# Minibinder mutants against a DUF721 domain-containing protein

The target is a DUF721 domain-containing protein from Pasteurellaceae.

Target sequence: MRYEKTVNVCELIENSSLAKIMKKGLFLNELNIRLQRLFPAQYQGLYQVADINENELILEVTNATVRQALLFHQQELLNLVRHDYPTITKLKFIINPEFAYS

Starting binder sequence: SVKVSKKYLKEFLSAVRKVYKVAGLEGSKDMEEFLKEIKKNPHAFGGNEYMYKNILKELKRVIKSGDKDEAKRAIRILKIGHKLFLQ

Backbone model:
């Protein structure tokens, strides 16, 4: 059974393709903000949330050295994520050198 | 803070301009102001790959459609989303 709640303007556009993309993107942005606070501070700014596909959280990183460091601690990071997001069962780290432009 | 790829930002700005063209609003004050806001706050479209890839894909579909009403709707949704991401 589906329950609808009265919410802000965002719900008025929920039934279009673009609106659905926007809602997922907003969720991924909020998730990224939470993970930057949740993960150990030494990783701050070295990754960002790219996507969730089924139960896999995809994080992009700037280079292979960062990827290897995060992989080495993968179980610890996954445990931290699962505390707040128990449906996530796997982390995936992809290299995106363009992600780090500032 | 989250970083935005310069490649994605360039493609996104180009797509937004083309959507304004389909809407019949190319060169309008509204378009120029919105493009400035996007450049000023590029992270507001999510600084995540999902957002840029999927928004861009949908904007390209709208552009190809040539549908003026779809283009106007896309502009409205983009503005709402940009505002929400800034909060």
């Amino acid at each position: 059974m589906r329950y609808e709640k009265t919410v802000n303007v965002c719900e008025l556009i929920e039934n279009s393709s673009l609106a659905k993309i926007m809602k997922k993107g907003l969720f991924l942005n909020e998730l990224n903000i939470r993970l930057q606070r949740l993960f150990p501070a030494q990783y701050q700014g070295l990754y960002q949330v790219a996507d969730i596909n089924e139960n896999e959280l995809i994080l992009e990183v700037t280079n292979a050295t960062v990827r290897q460091a995060l992989l080495f601690h993968q179980q610890e990071l996954l445990n931290l994520v699962r505390h707040d997001y128990p449906t996530i069962t796997k982390l995936k780290f992809i290299i995106n050198p363009e992600f780090a432009y500032s | 803070s989250v970083k935005v790829s310069k490649k994605y930002l360039k493609e996104f700005l180009s797509a937004v301009r083309k959507v304004y063209k389909v809407a019949g609003l190319e060169g309008s004050k509204d378009m120029e102001e919105f493009l400035k806001e996007i450049k000023k706050n590029p992270h507001a479209f999510g600084g995540n790959e999902y957002m840029y890839k999927n928004i861009l894909k949908e904007l390209k579909r709208v552009i190809k459609s040539g549908d003026k009403d779809e283009a106007k709707r896309a502009i409205r949704i983009l503005k709402i989303g940009h505002k929400l991401f800034l909060q």

All structures and changes in binding described here are computed predictions, not measurements.

## 1. I55T

I55T ranks better than the starting design and becomes the reference. In binder helix 4, I55 lies against target L18 and M22. The smaller, more polar threonine keeps only M22, while binder L78 now reaches target L18. Trimming this side chain may let the neighboring helix settle against the same nonpolar patch.

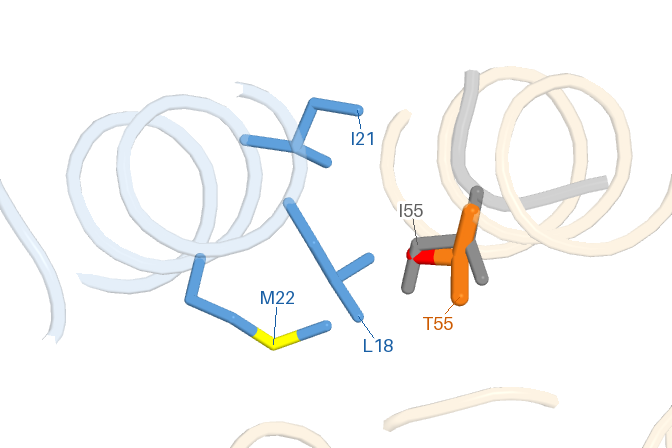
I55T near target L18, I21 and M22, with the old side chain in gray, the new one in orange and target residues in blue. Only one of the repeated predictions is pictured each time, with dashes for its possible hydrogen bonds; some don't hold up in repeat predictions, and the text doesn't count them.

## 2. R73K

R73K scores level with the reference and is not kept. R73, in binder helix 5, has no lasting target contact, whereas lysine reaches target E14. Elsewhere, binder Y50 gains target D51, while binder S5 and Y8 lose target E98. These changes may offset each other.

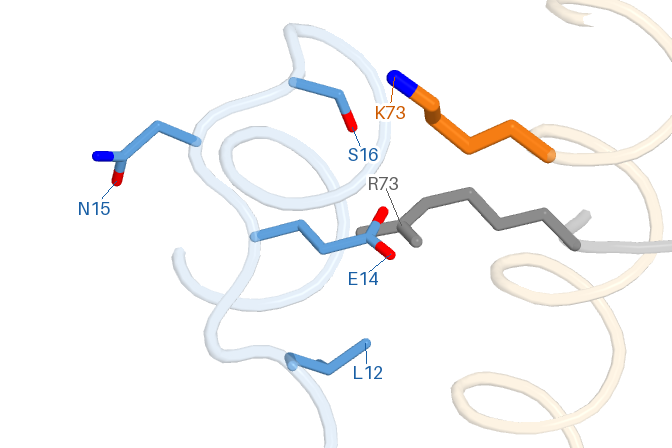
R73K with target L12, E14, N15 and S16.

## 3. R73E

With R73E, computed binding is essentially unchanged, so R73 stays. The previously unengaged position now holds a negative charge near target E14, and binder S5 loses its hydrogen bond to target E98. Binder Y50 and M51 gain contacts that may compensate. Neither charge shows an advantage at position 73.

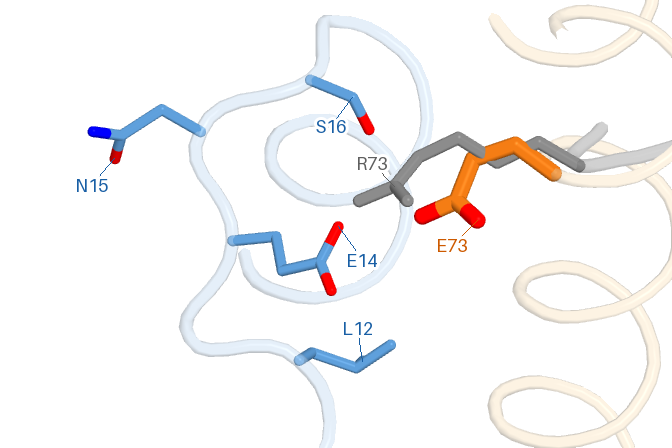
R73E with target L12, E14, N15 and S16.

## 4. Y52R

Y52R ranks far better than the reference and is carried forward with I55T. The tyrosine in binder helix 4 has no steady partner, but arginine forms a salt bridge with E60 on a target strand. Nearby, binder E49 gains a backbone hydrogen bond to that glutamate and a contact with target A50, and binder Y50 bonds to A50, backbone to backbone.

The long, positive side chain probably anchors this end of the helix against the target strands. That appears to outweigh the contacts lost between binder Y8 and target E98, and between binder T55 and target M22.

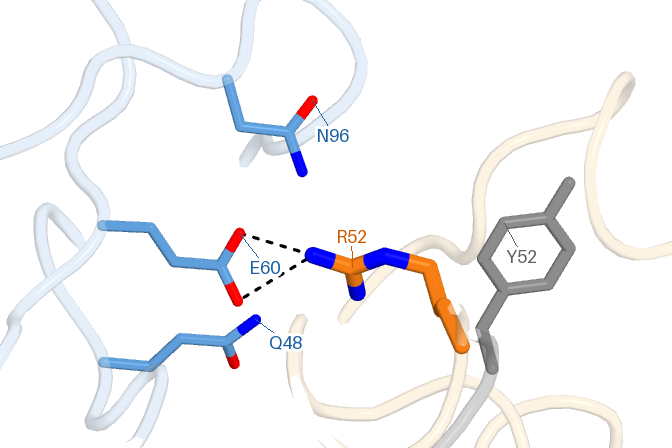
Y52R with target Q48, E60 and N96.

## 5. R76K

The R76K mutant ties with the reference, now I55T/Y52R, and is set aside. Arginine at this site in binder helix 5 makes no stable contact, and lysine only grazes target E14. Exchanging positive side chains at the rim seems to matter little.

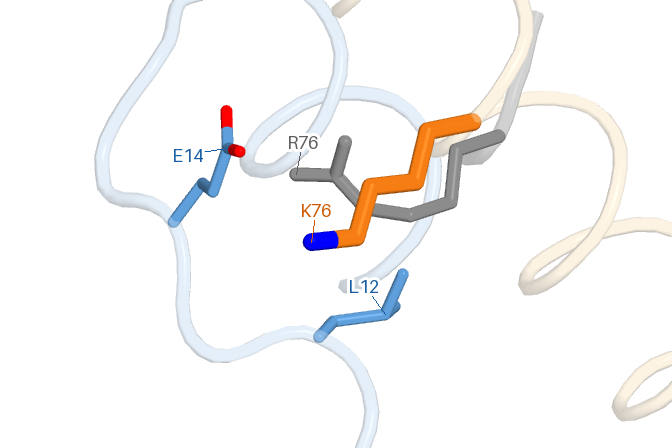
R76K beside target L12 and E14.

## 6. H43Y

H43Y leaves the ranking about where it is, and the reference stands. Neither side chain engages the target steadily from this position in binder helix 3. Contacts shift elsewhere without net benefit: binder K7 meets target E98, binder N48 meets target L28 and A50, and binder S1 loses its backbone hydrogen bond to target S102.

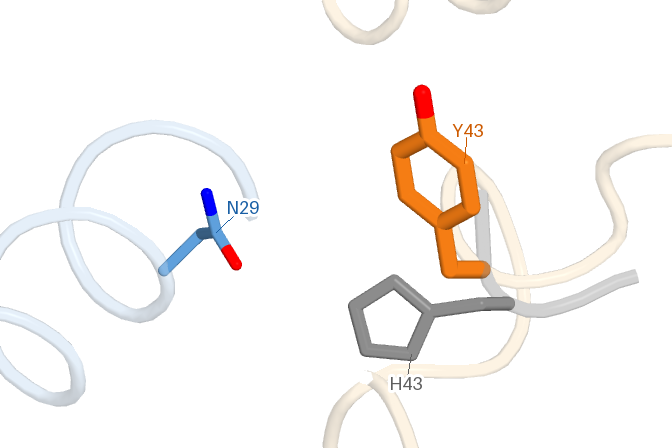
H43Y and target N29.

## 7. I80K

Computed binding holds roughly steady with I80K, which is not adopted. In binder helix 5, isoleucine rests against target L12, while lysine only brushes target E11 and L12. Binder V2 also picks up target F99. The hydrophobic contact at position 80 may contribute little, since a charged replacement is tolerated.

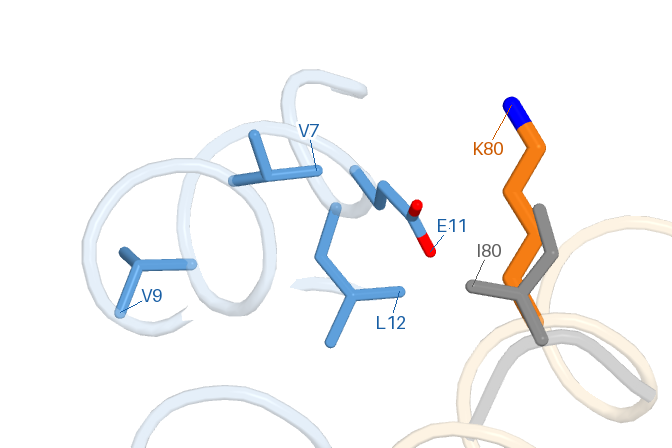
I80K with target V7, V9, E11 and L12.

## 8. S1Y

S1Y performs on a par with the reference in silico and is left out. At the binder's N-terminus, serine makes a backbone hydrogen bond to target S102. Tyrosine instead lies against target N29 and hydrogen-bonds to it, while binder V2 and N48 add contacts. This loop can apparently exchange partners at little gain or cost.

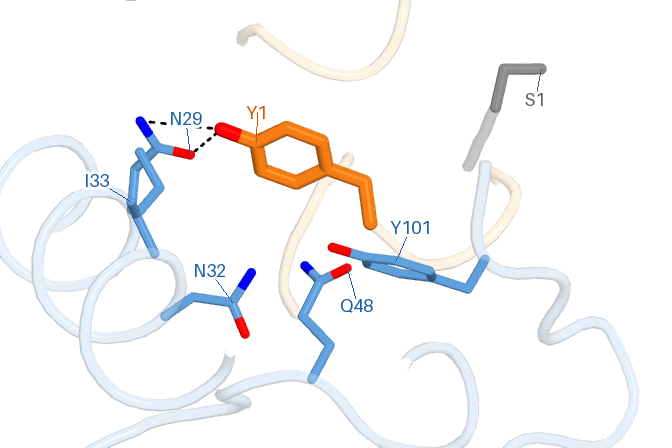
S1Y, with the old binder overlaid on the new pose, near target N29, N32, I33, Q48 and Y101.

## 9. Y50V

Y50V scores far below the reference, so tyrosine stays. From binder helix 4, Y50 spans target helix residues I21, K24, G25 and L28 and strand residue D51, and its backbone hydrogen-bonds to that of target A50. Valine touches only A50 and D51 and lacks that bond.

Binder E49 also loses its contact with target A50 and its backbone bond to target E60, although binder T55 regains target M22. Valine is probably too short to bridge the target's helix and strand, which would loosen the neighboring backbone too.

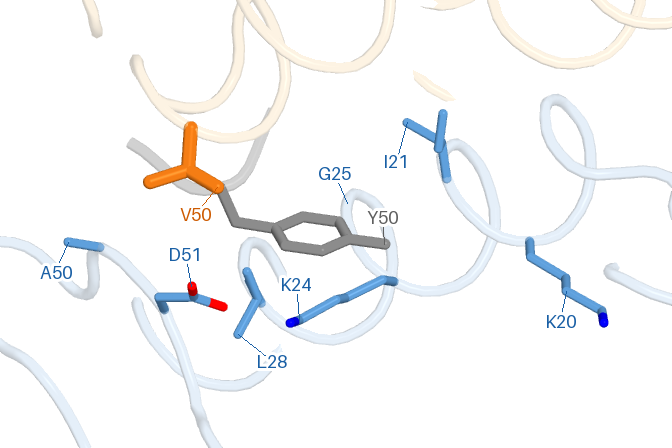
Y50V among target I21, K24, G25, L28, A50 and D51.

## 10. V2S

V2S ranks about the same as the reference and is not retained. In the binder's N-terminal loop, valine skims target Q48, F99 and A100, and serine skims only A100. Such marginal contacts presumably leave little to lose.

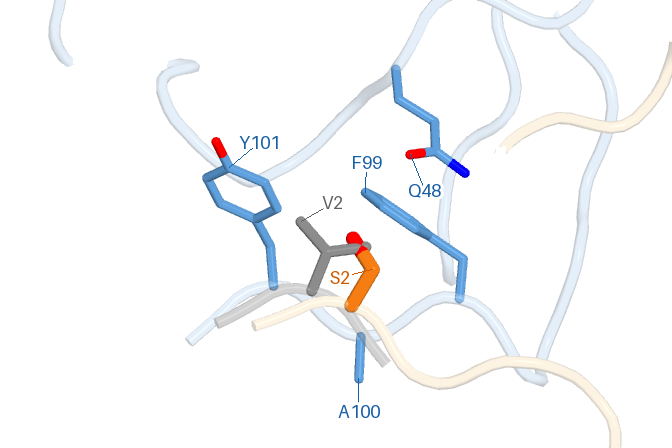
V2S with target Q48, F99, A100 and Y101.

## 11. F45L

The F45L mutant scores alongside the reference, which keeps F45. Both side chains reach target M22 from binder helix 3, and the mutant adds a contact between binder V2 and target Q48. An aliphatic group seems to suit the methionine as well as an aromatic ring does.

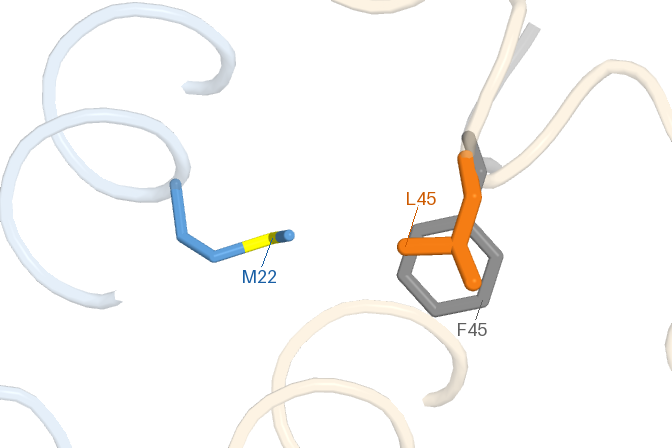
F45L beside target M22.

## 12. F85L

Computed binding goes up with F85L, making I55T/Y52R/F85L the reference. In binder helix 5, phenylalanine covers target G25, L26 and N29. Leucine keeps G25 and L26 but leaves the polar N29. Binder K3 gains target A100 and binder N48 gains target A50, while binder Y50 loses target G25.

A smaller nonpolar side chain may fit more comfortably against this target helix, though the contacts alone do not establish the reason.

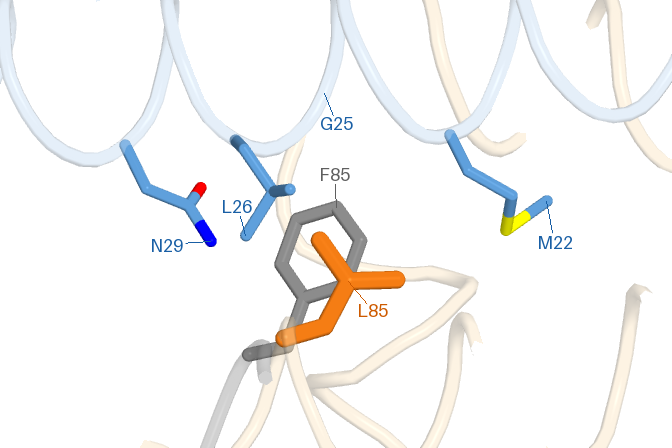
F85L with target M22, G25, L26 and N29.

## 13. E49L

E49L makes no appreciable difference to the ranking and is not kept. In binder helix 4, E49 touches target A50 and I94 and makes a backbone hydrogen bond to target E60, despite their like charges. Leucine removes that charge pairing and preserves the bond and the A50 contact, but loses I94. Binder N48 also loses target A50. Relief of repulsion may balance the lost packing, or the backbone may simply matter most here.

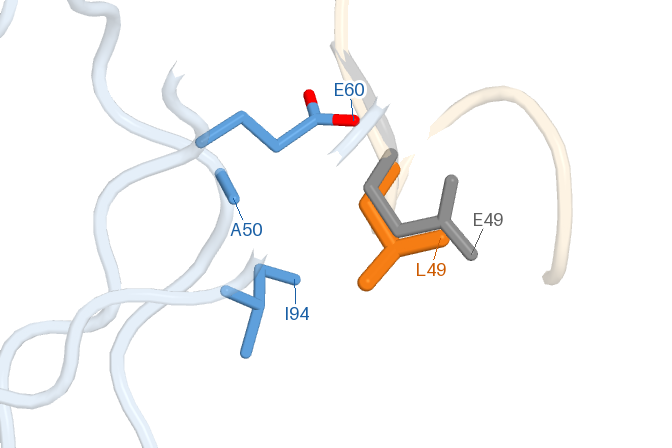
E49L with target A50, E60 and I94.

## 14. L85R

L85R underperforms the reference in silico, and leucine remains. Arginine keeps target L26 but trades target G25 for N29, while binder N48 and E49 lose target A50 and I94, respectively. A new contact between binder I77 and target E14 does not make up the difference. Both arginine and phenylalanine extend to N29 and rank below leucine, suggesting that this site prefers a compact hydrophobic group.

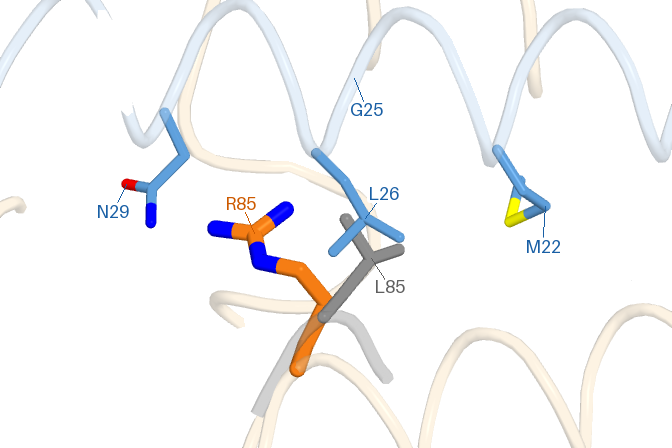
L85R with target M22, G25, L26 and N29.

## 15. Y50W

Y50W ranks worse than the reference and is dropped. Tryptophan retains tyrosine's contacts with target I21, K24, L28 and D51, along with the backbone bond to target A50, and binder N48 adds target L28. The contacts do not explain the decline. The larger ring may fit less well, or the tyrosine hydroxyl may be missed.

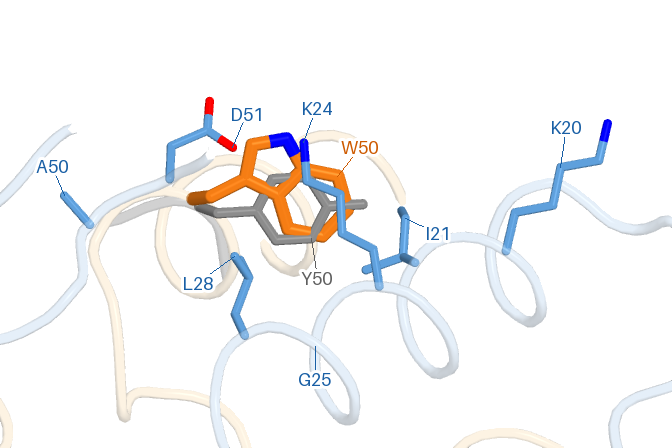
Y50W among target I21, K24, G25, L28, A50 and D51.

## 16. Y50D

With Y50D, computed binding goes down sharply, and the reference is unchanged. Aspartate keeps target K24, L28 and D51 and the backbone bond to target A50, and even forms a salt bridge with K24. However, it loses target I21 and brings a negative charge close to D51. Contacts around binder N48 and E49 rearrange, and binder L85 loses target G25.

The salt bridge probably cannot repay the missing aromatic surface and the added repulsion. Valine also loses I21, so the two short replacements may share a lack of reach.

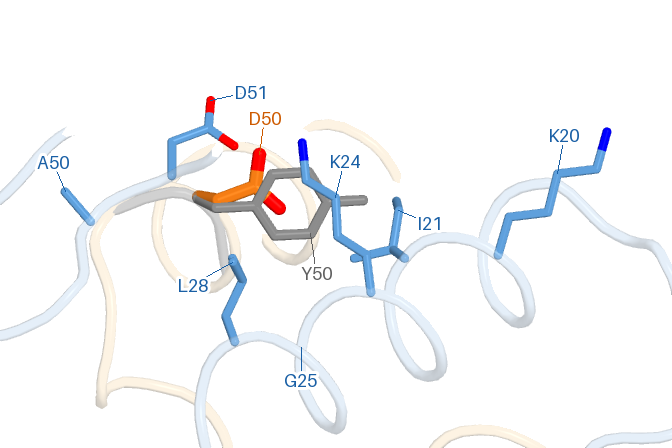
Y50D among target I21, K24, G25, L28, A50 and D51.

## 17. E58P

The E58P mutant scores below the reference and is not carried forward. Glutamate and proline both contact target L18 and I21. Elsewhere, binder S5, E49 and I77 gain contacts while binder N48 loses target A50, which offers no clear explanation. A plausible cause is strain in binder helix 4, since proline lacks the amide hydrogen needed for a helical hydrogen bond.

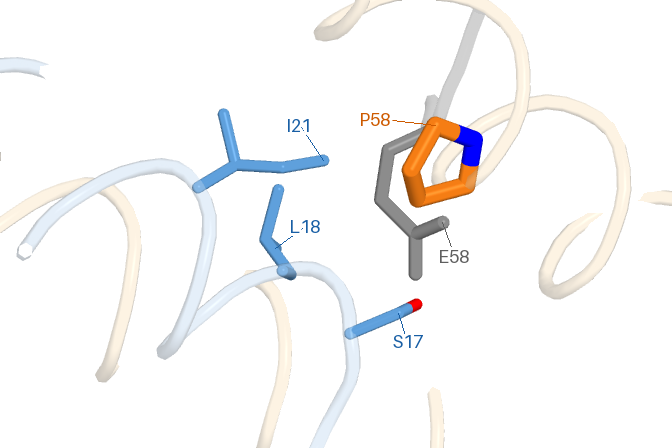
E58P with target S17, L18 and I21.

## The best design and what the target favors

The best design is I55T/Y52R/F85L. It ranks far better than the start, and its interface is predicted with confidence.

Final binder sequence: SVKVSKKYLKEFLSAVRKVYKVAGLEGSKDMEEFLKEIKKNPHAFGGNEYMRKNTLKELKRVIKSGDKDEAKRAIRILKIGHKLLLQ

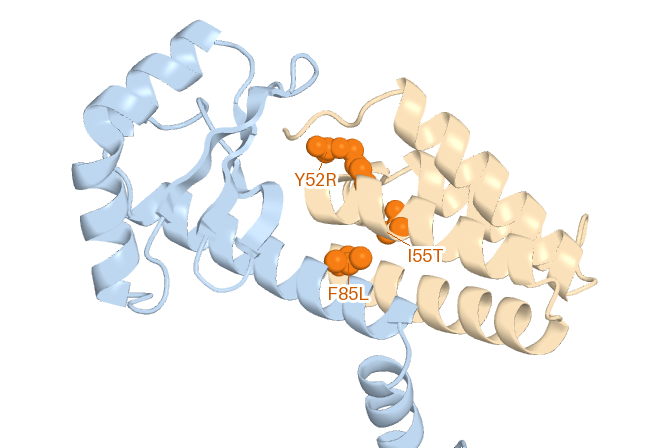
The final complex, with the target in pale blue, the binder in pale orange and side chains that differ from the start as orange spheres.

The predictions favor a binder anchored by the start of helix 4. Tyrosine is the best residue tried at binder position 50, where it bridges target I21, K24 and L28 to the strand at A50 and D51. Arginine at binder position 52 supplies a positive partner for target E60. Backbone hydrogen bonds link binder G47, E49 and Y50 to target Q48, E60 and A50, respectively, and position 49 accepts either glutamate or leucine.

Along the target's helical surface from L18 to L26, the modelled interface is largely nonpolar, involving binder F45, M51, I77, L78, L84 and L85, with N54 and E58 alongside. More bulk is not always favored: threonine ranks above isoleucine at binder position 55, leucine ranks above phenylalanine at 85, and those last two residues are comparable at 45. The mutations tried at binder positions 1, 2, 43, 73, 76 and 80 make little difference.

The predictions argue against a short, acidic or oversized side chain at binder position 50, arginine at 85, and proline within the helix at 58.